The target is the bacterial addiction module toxin RelE: MEFIETPTFTRLILELLTDDEYRELQNLLIEDPERGEIIKGGGGIRKVRYALPGRGKSGGIRVIYYLVAKESQILMLLAYPKSRKDNLTDRETAILRSIVKEL

The starting binder is a nanobody (VHH): QVQLQESGGGLVQAGGSLRLSCAASERSIESLSVGWFRQAPGREREFLAQILALADNTYYAESVKDRTTISRDNAKNTVYLEMNNLNADDTGIYFCAAQLFPKRGPLDEYDYWGQGTQVTVSS

Residues are numbered sequentially along each chain, without an antibody numbering scheme. The site combines helical target residues, including P7, T8, R11, L12, E15, R91, I95, L96 and I99, with strand residues L77 and L78. The nanobody meets it through its binding loops, CDR1, CDR2 and CDR3. All structures and binding effects here come from computation and have not been tested experimentally.

## Design 1: Q99M

What does Q99M in the binder's CDR3 do to the starting design?

It brings a large predicted loss. Glutamine only grazes target P7, and with methionine the complex cannot be modeled reliably, so contacts do not explain the drop.

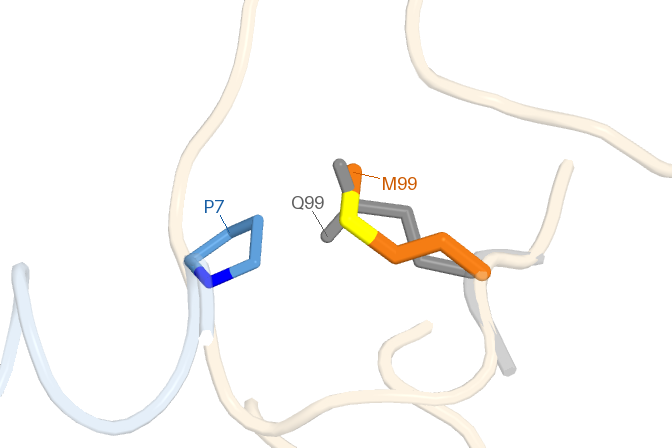
Q99M near target P7, laid onto the earlier design's pose, with the old side chain gray, the new one orange and target residues blue. Throughout, dashed lines are the polar contacts of just the one model drawn; the discussion ignores those that don't recur across predictions.

## Design 2: L107F

How does the larger, aromatic side chain of L107F fare in CDR3?

Predicted binding is essentially unchanged. Leucine rests against target P7, while phenylalanine also reaches T10, R11 and L14. The wider contact brings no evident benefit, and the starting design remains the current lead.

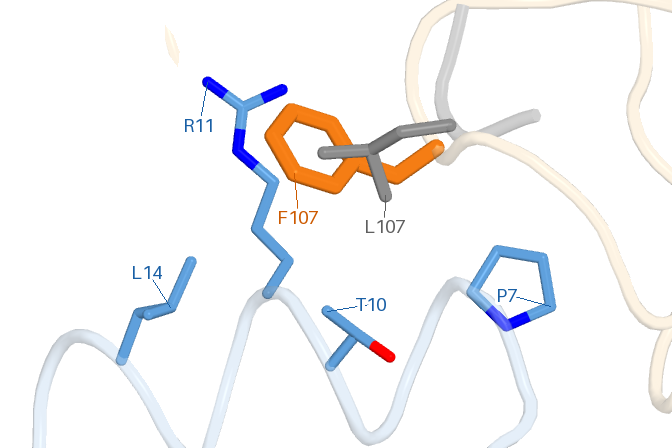
L107F with target P7, T10, R11 and L14.

## Design 3: Y59H

What follows from exchanging rings in CDR2 with Y59H?

The result is a predicted loss. Tyrosine lies against target R11 and E15 and hydrogen-bonds to E15. The shorter histidine may be unable to do the same, though its placement is too uncertain to tell.

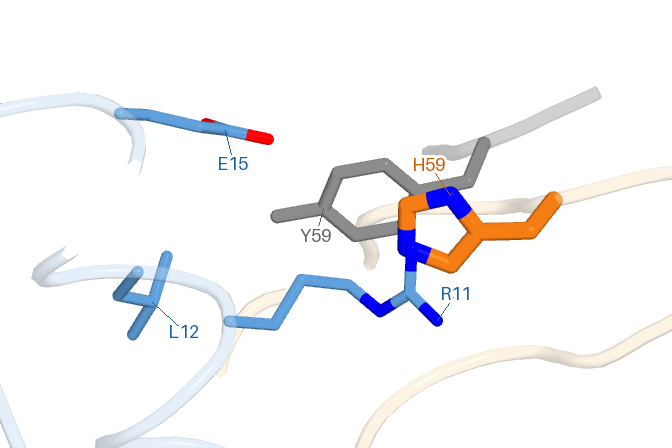
Y59H with target R11, L12 and E15.

## Design 4: A53P

How does CDR2 respond to A53P?

A large loss is predicted. Alanine sits at the edge of contact with target T8 and L78, and the proline variant has no dependable pose. Proline restricts the backbone and removes its amide hydrogen, which could disturb this loop.

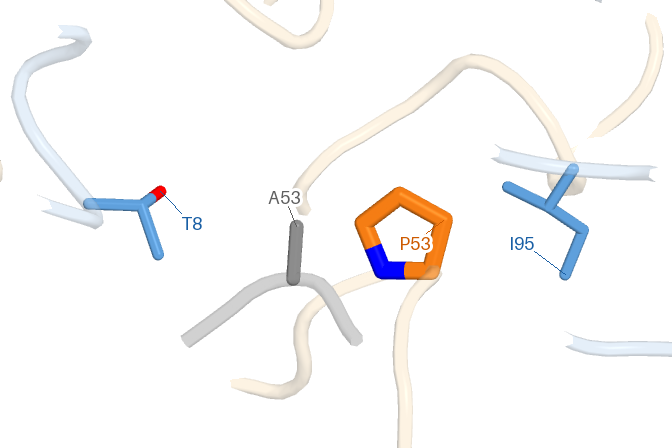
A53P with target T8 and I95.

## Design 5: S28T

What does the extra methyl group of S28T do in CDR1?

It gives a predicted gain, and this design becomes the current lead. Serine has no consistent contact with the target, whereas threonine brushes R91 and I95. So light a touch explains little; threonine may also steady the loop.

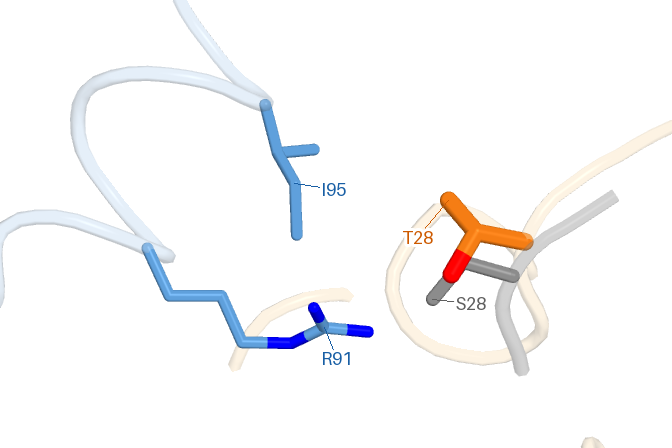
S28T with target R91 and I95.

## Design 6: Q99M

With T28 in the binder, how does Q99M in CDR3 fare?

Again the predicted loss is large. Glutamine's faint contact with target P7 gives way to a complex with no trustworthy pose, just as it does without T28.

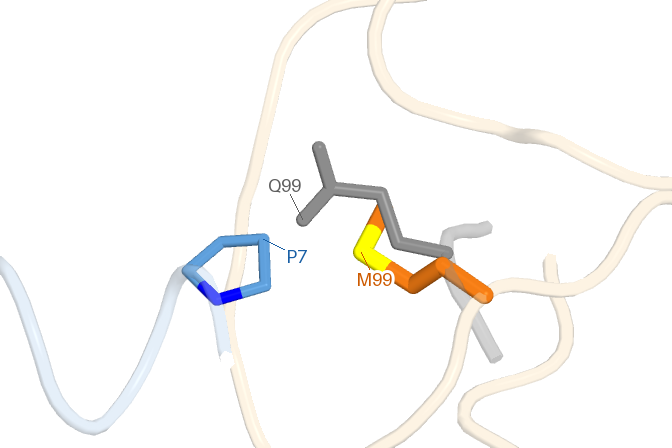
Q99M with target P7.

## Design 7: T28I

What happens when T28I makes this CDR1 position more hydrophobic?

A predicted loss follows, so T28 stays. Threonine skims target R91 and I95, but the isoleucine variant cannot be placed reliably. Both side chains are branched, suggesting that threonine's smaller size or its hydroxyl also matters.

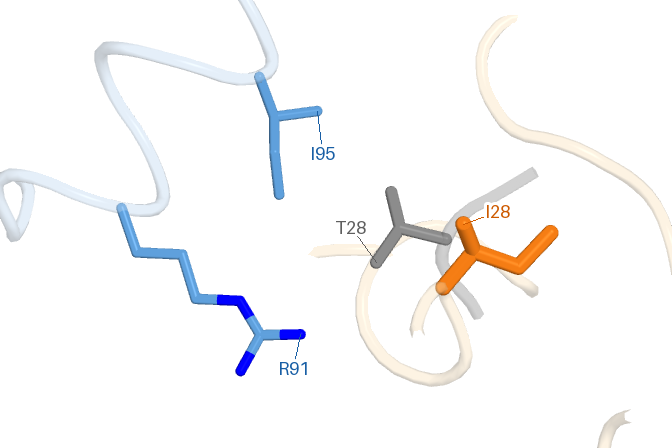
T28I with target R91 and I95.

## Design 8: N57L

How does trading an amide for a hydrocarbon with N57L affect CDR2?

The substitution yields a predicted loss. Asparagine contacts target L12 and hydrogen-bonds to E15 and R84, while leucine keeps only L12. Binder L52 also loses its packing on L12, and Y59 its packing on E15. These charged target residues appear to need a polar partner.

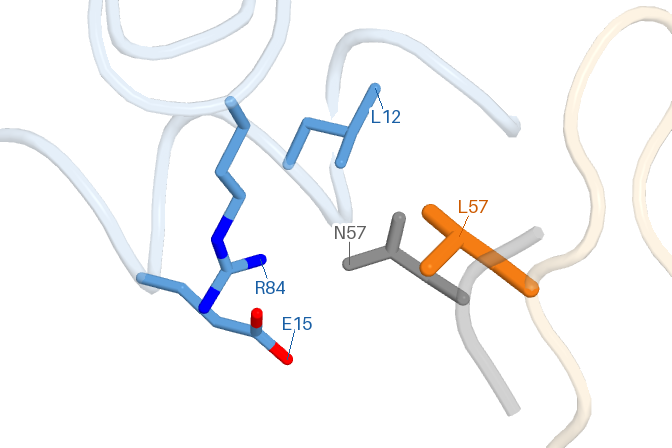
N57L with target L12, E15 and R84.

## Design 9: Y59Q

What is the effect of a flexible amide in CDR2, introduced by Y59Q?

It is a predicted loss. Glutamine lies against target R11 and hydrogen-bonds to it, but gives up tyrosine's contacts with E15. Binder L52 also slips off target L12. A bond to R11 seems a poor substitute for reaching E15.

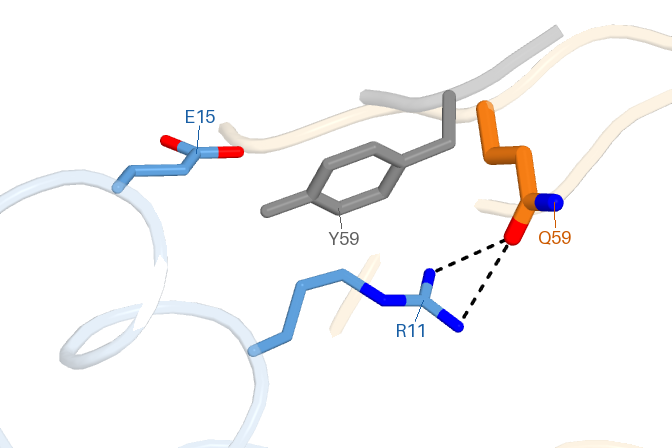
Y59Q with target R11 and E15.

## Design 10: L107D

What does the negative charge of L107D do in CDR3?

The prediction is a loss. In the current lead, leucine covers target P7, T10 and R11; aspartate merely grazes T10. Binder A53 gains a backbone hydrogen bond to target T8, but binder N57, F101 and P102 lose contacts with target R84, T8 and T6, respectively. A charge beside the nonpolar P7 ring may unsettle the wider interface.

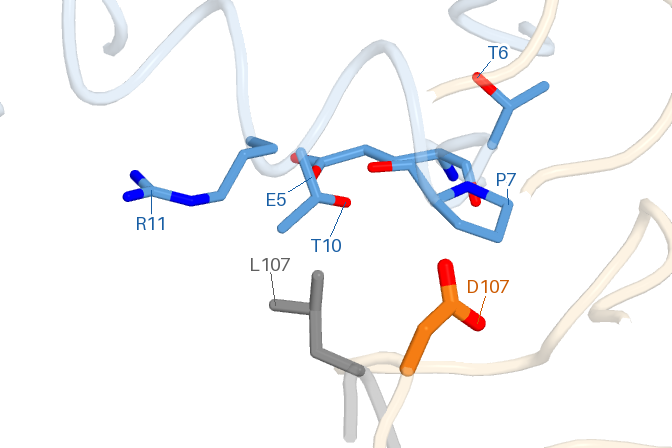
L107D with target E5, T6, P7, T10 and R11.

## Design 11: P102L

How does replacing a CDR3 proline through P102L turn out?

A large predicted gain makes this the current lead. Proline contacts target T6 and I99, while leucine lies against target I99 and L103, plausibly covering this hydrophobic patch better. Binder A53 also gains a backbone hydrogen bond to target T8, although that bond accompanies a loss in L107D.

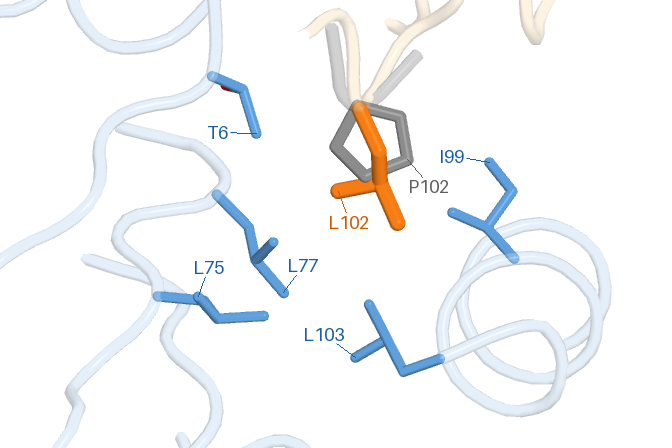
P102L with target T6, L75, L77, I99 and L103.

## Design 12: L107G

What happens when L107G removes a CDR3 side chain altogether?

There is no appreciable predicted change, and L107 is retained. Leucine rests on target P7 and T10, whereas glycine hardly reaches P7. Since phenylalanine is also neutral, size seems to matter little here, and aspartate's loss more likely reflects its charge.

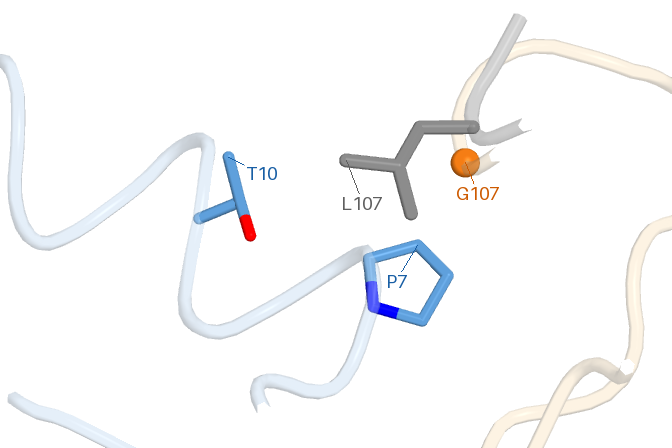
L107G with target P7 and T10.

## Design 13: A53W

What comes of placing tryptophan in CDR2 with A53W?

The outcome is a large predicted loss. Alanine hydrogen-bonds to target T8 through its backbone; tryptophan also bonds to T8 and presses against T8 and L96. Binder S31, S33 and L54 gain contacts, but L54 and F101 lose target L78, and F101 also loses T8. The bulky ring probably displaces neighbors that already fit well.

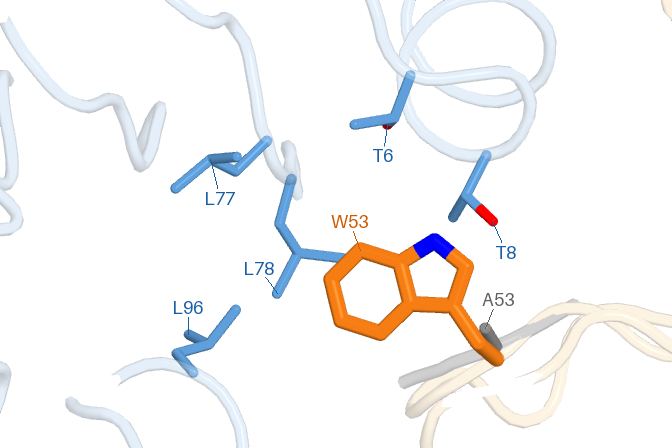
A53W with target T6, T8, L77, L78 and L96.

## Design 14: Y59N

How does the short amide of Y59N perform in CDR2?

It produces a predicted loss. Asparagine hydrogen-bonds to target R11 but lacks tyrosine's contacts with E15, and the pose shifts. Binder R27, S31 and S33 find new contacts, while L52 and N57 leave target L12 and L54 leaves L78. Every replacement tried here is shorter than tyrosine, suggesting that reach matters.

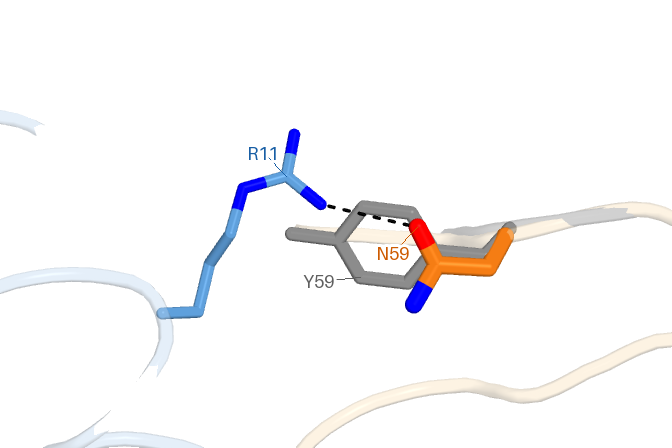
Y59N with target R11, the old binder laid onto the new pose.

## Design 15: Q99F

What does an aromatic ring contribute to CDR3 through Q99F?

It delivers a predicted gain and joins T28 and L102 in the current lead. Glutamine scarcely meets target P7, while phenylalanine packs against it, though binder L52 loses target L12. Aromatic rings often stack well on proline. Methionine's losses suggest that hydrophobicity alone is insufficient, although it was tried only in designs lacking L102.

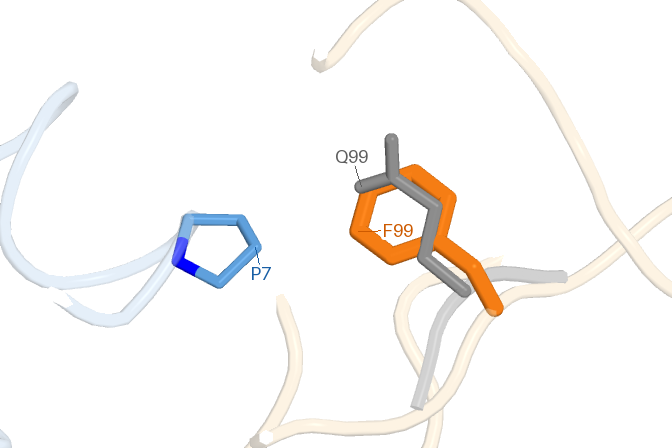
Q99F with target P7.

## Design 16: R104Y

How does exchanging a charge for a ring with R104Y affect CDR3?

Predicted binding stays about level, so R104 remains. Arginine brushes target I4 and tyrosine settles against it, but binder D56 loses its salt bridge to target R84. The two effects may cancel.

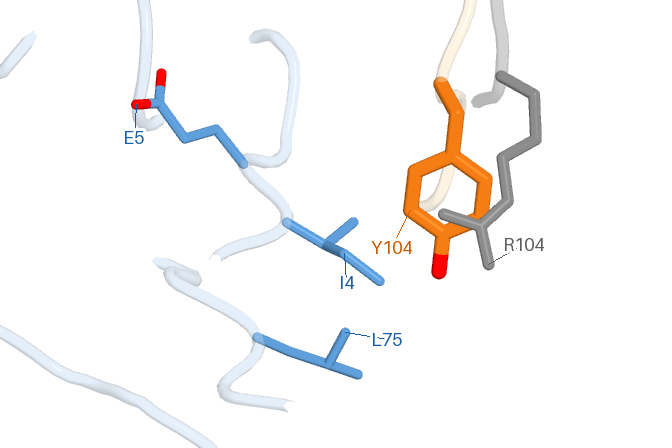
R104Y with target I4, E5 and L75.

## Design 17: A55K

What does the long, positive side chain of A55K do in CDR2?

It causes a large predicted loss. Alanine lightly touches target T8 and L12; lysine reaches L78 and forms a salt bridge with E92. Meanwhile, binder R27 and D56 lose their salt bridges to target E102 and R84, and binder L102 leaves target L103. Accommodating lysine appears to cost more than its new contacts return.

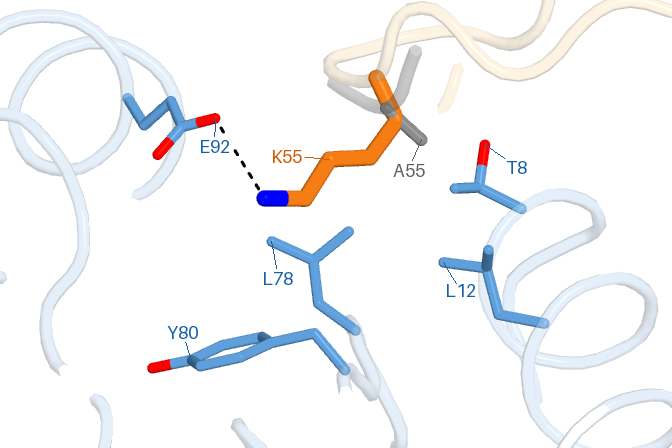
A55K with target T8, L12, L78, Y80 and E92.

## Design 18: A55T

How does a smaller increase in size, A55T, fare at the same CDR2 position?

This is a predicted loss too, though milder than lysine's. Threonine keeps alanine's faint contacts with target T8 and L12 and brushes L78, but binder D56 again loses its salt bridge to target R84. There seems to be little room beyond alanine.

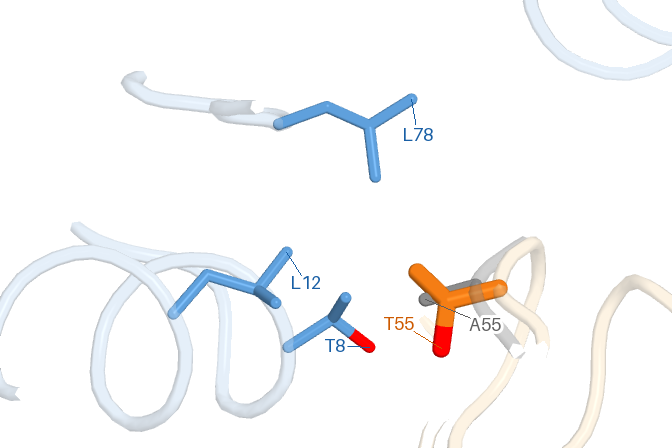
A55T with target T8, L12 and L78.

## What the target wants

The best design carries S28T, P102L and Q99F, with a large predicted gain over the start and a confidently modeled interface: QVQLQESGGGLVQAGGSLRLSCAASERTIESLSVGWFRQAPGREREFLAQILALADNTYYAESVKDRTTISRDNAKNTVYLEMNNLNADDTGIYFCAAFLFLKRGPLDEYDYWGQGTQVTVSS

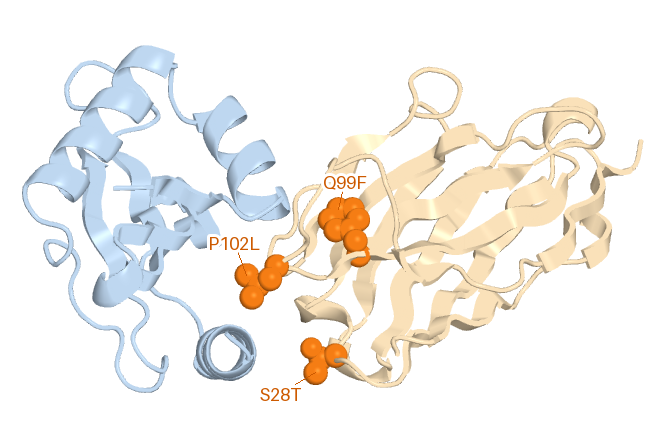
The whole final complex, with the target pale blue, the binder pale orange and the side chains that differ from the start as orange spheres.

The predictions favor hydrophobic side chains over the target's nonpolar surface. Binder F101 spans target T6, T8, L77, L78, L96 and I99, and binder L54 covers target L78, I95 and L96, although neither position was varied. Leucine at binder position 102 suits target I99 and L103, and phenylalanine at position 99 suits target P7.

Around this core, the models favor polar partners for the target's charges. Binder N57 and Y59 hydrogen-bond to target E15, with Y59 also lying against R11. The unvaried binder residues R27, E30 and D56 pair with target E102, R91 and R84, respectively, and binder Q50 hydrogen-bonds to target R11.

Elsewhere in the binder, the predictions favor threonine at 28 and alanine at 53 and 55, while 104 and 107 tolerate some change. They argue against proline or tryptophan at 53, larger residues at 55, shorter ones at 59, isoleucine at 28, leucine at 57, methionine at 99 and aspartate at 107. Added contacts tend to be favored only when the existing fit largely survives.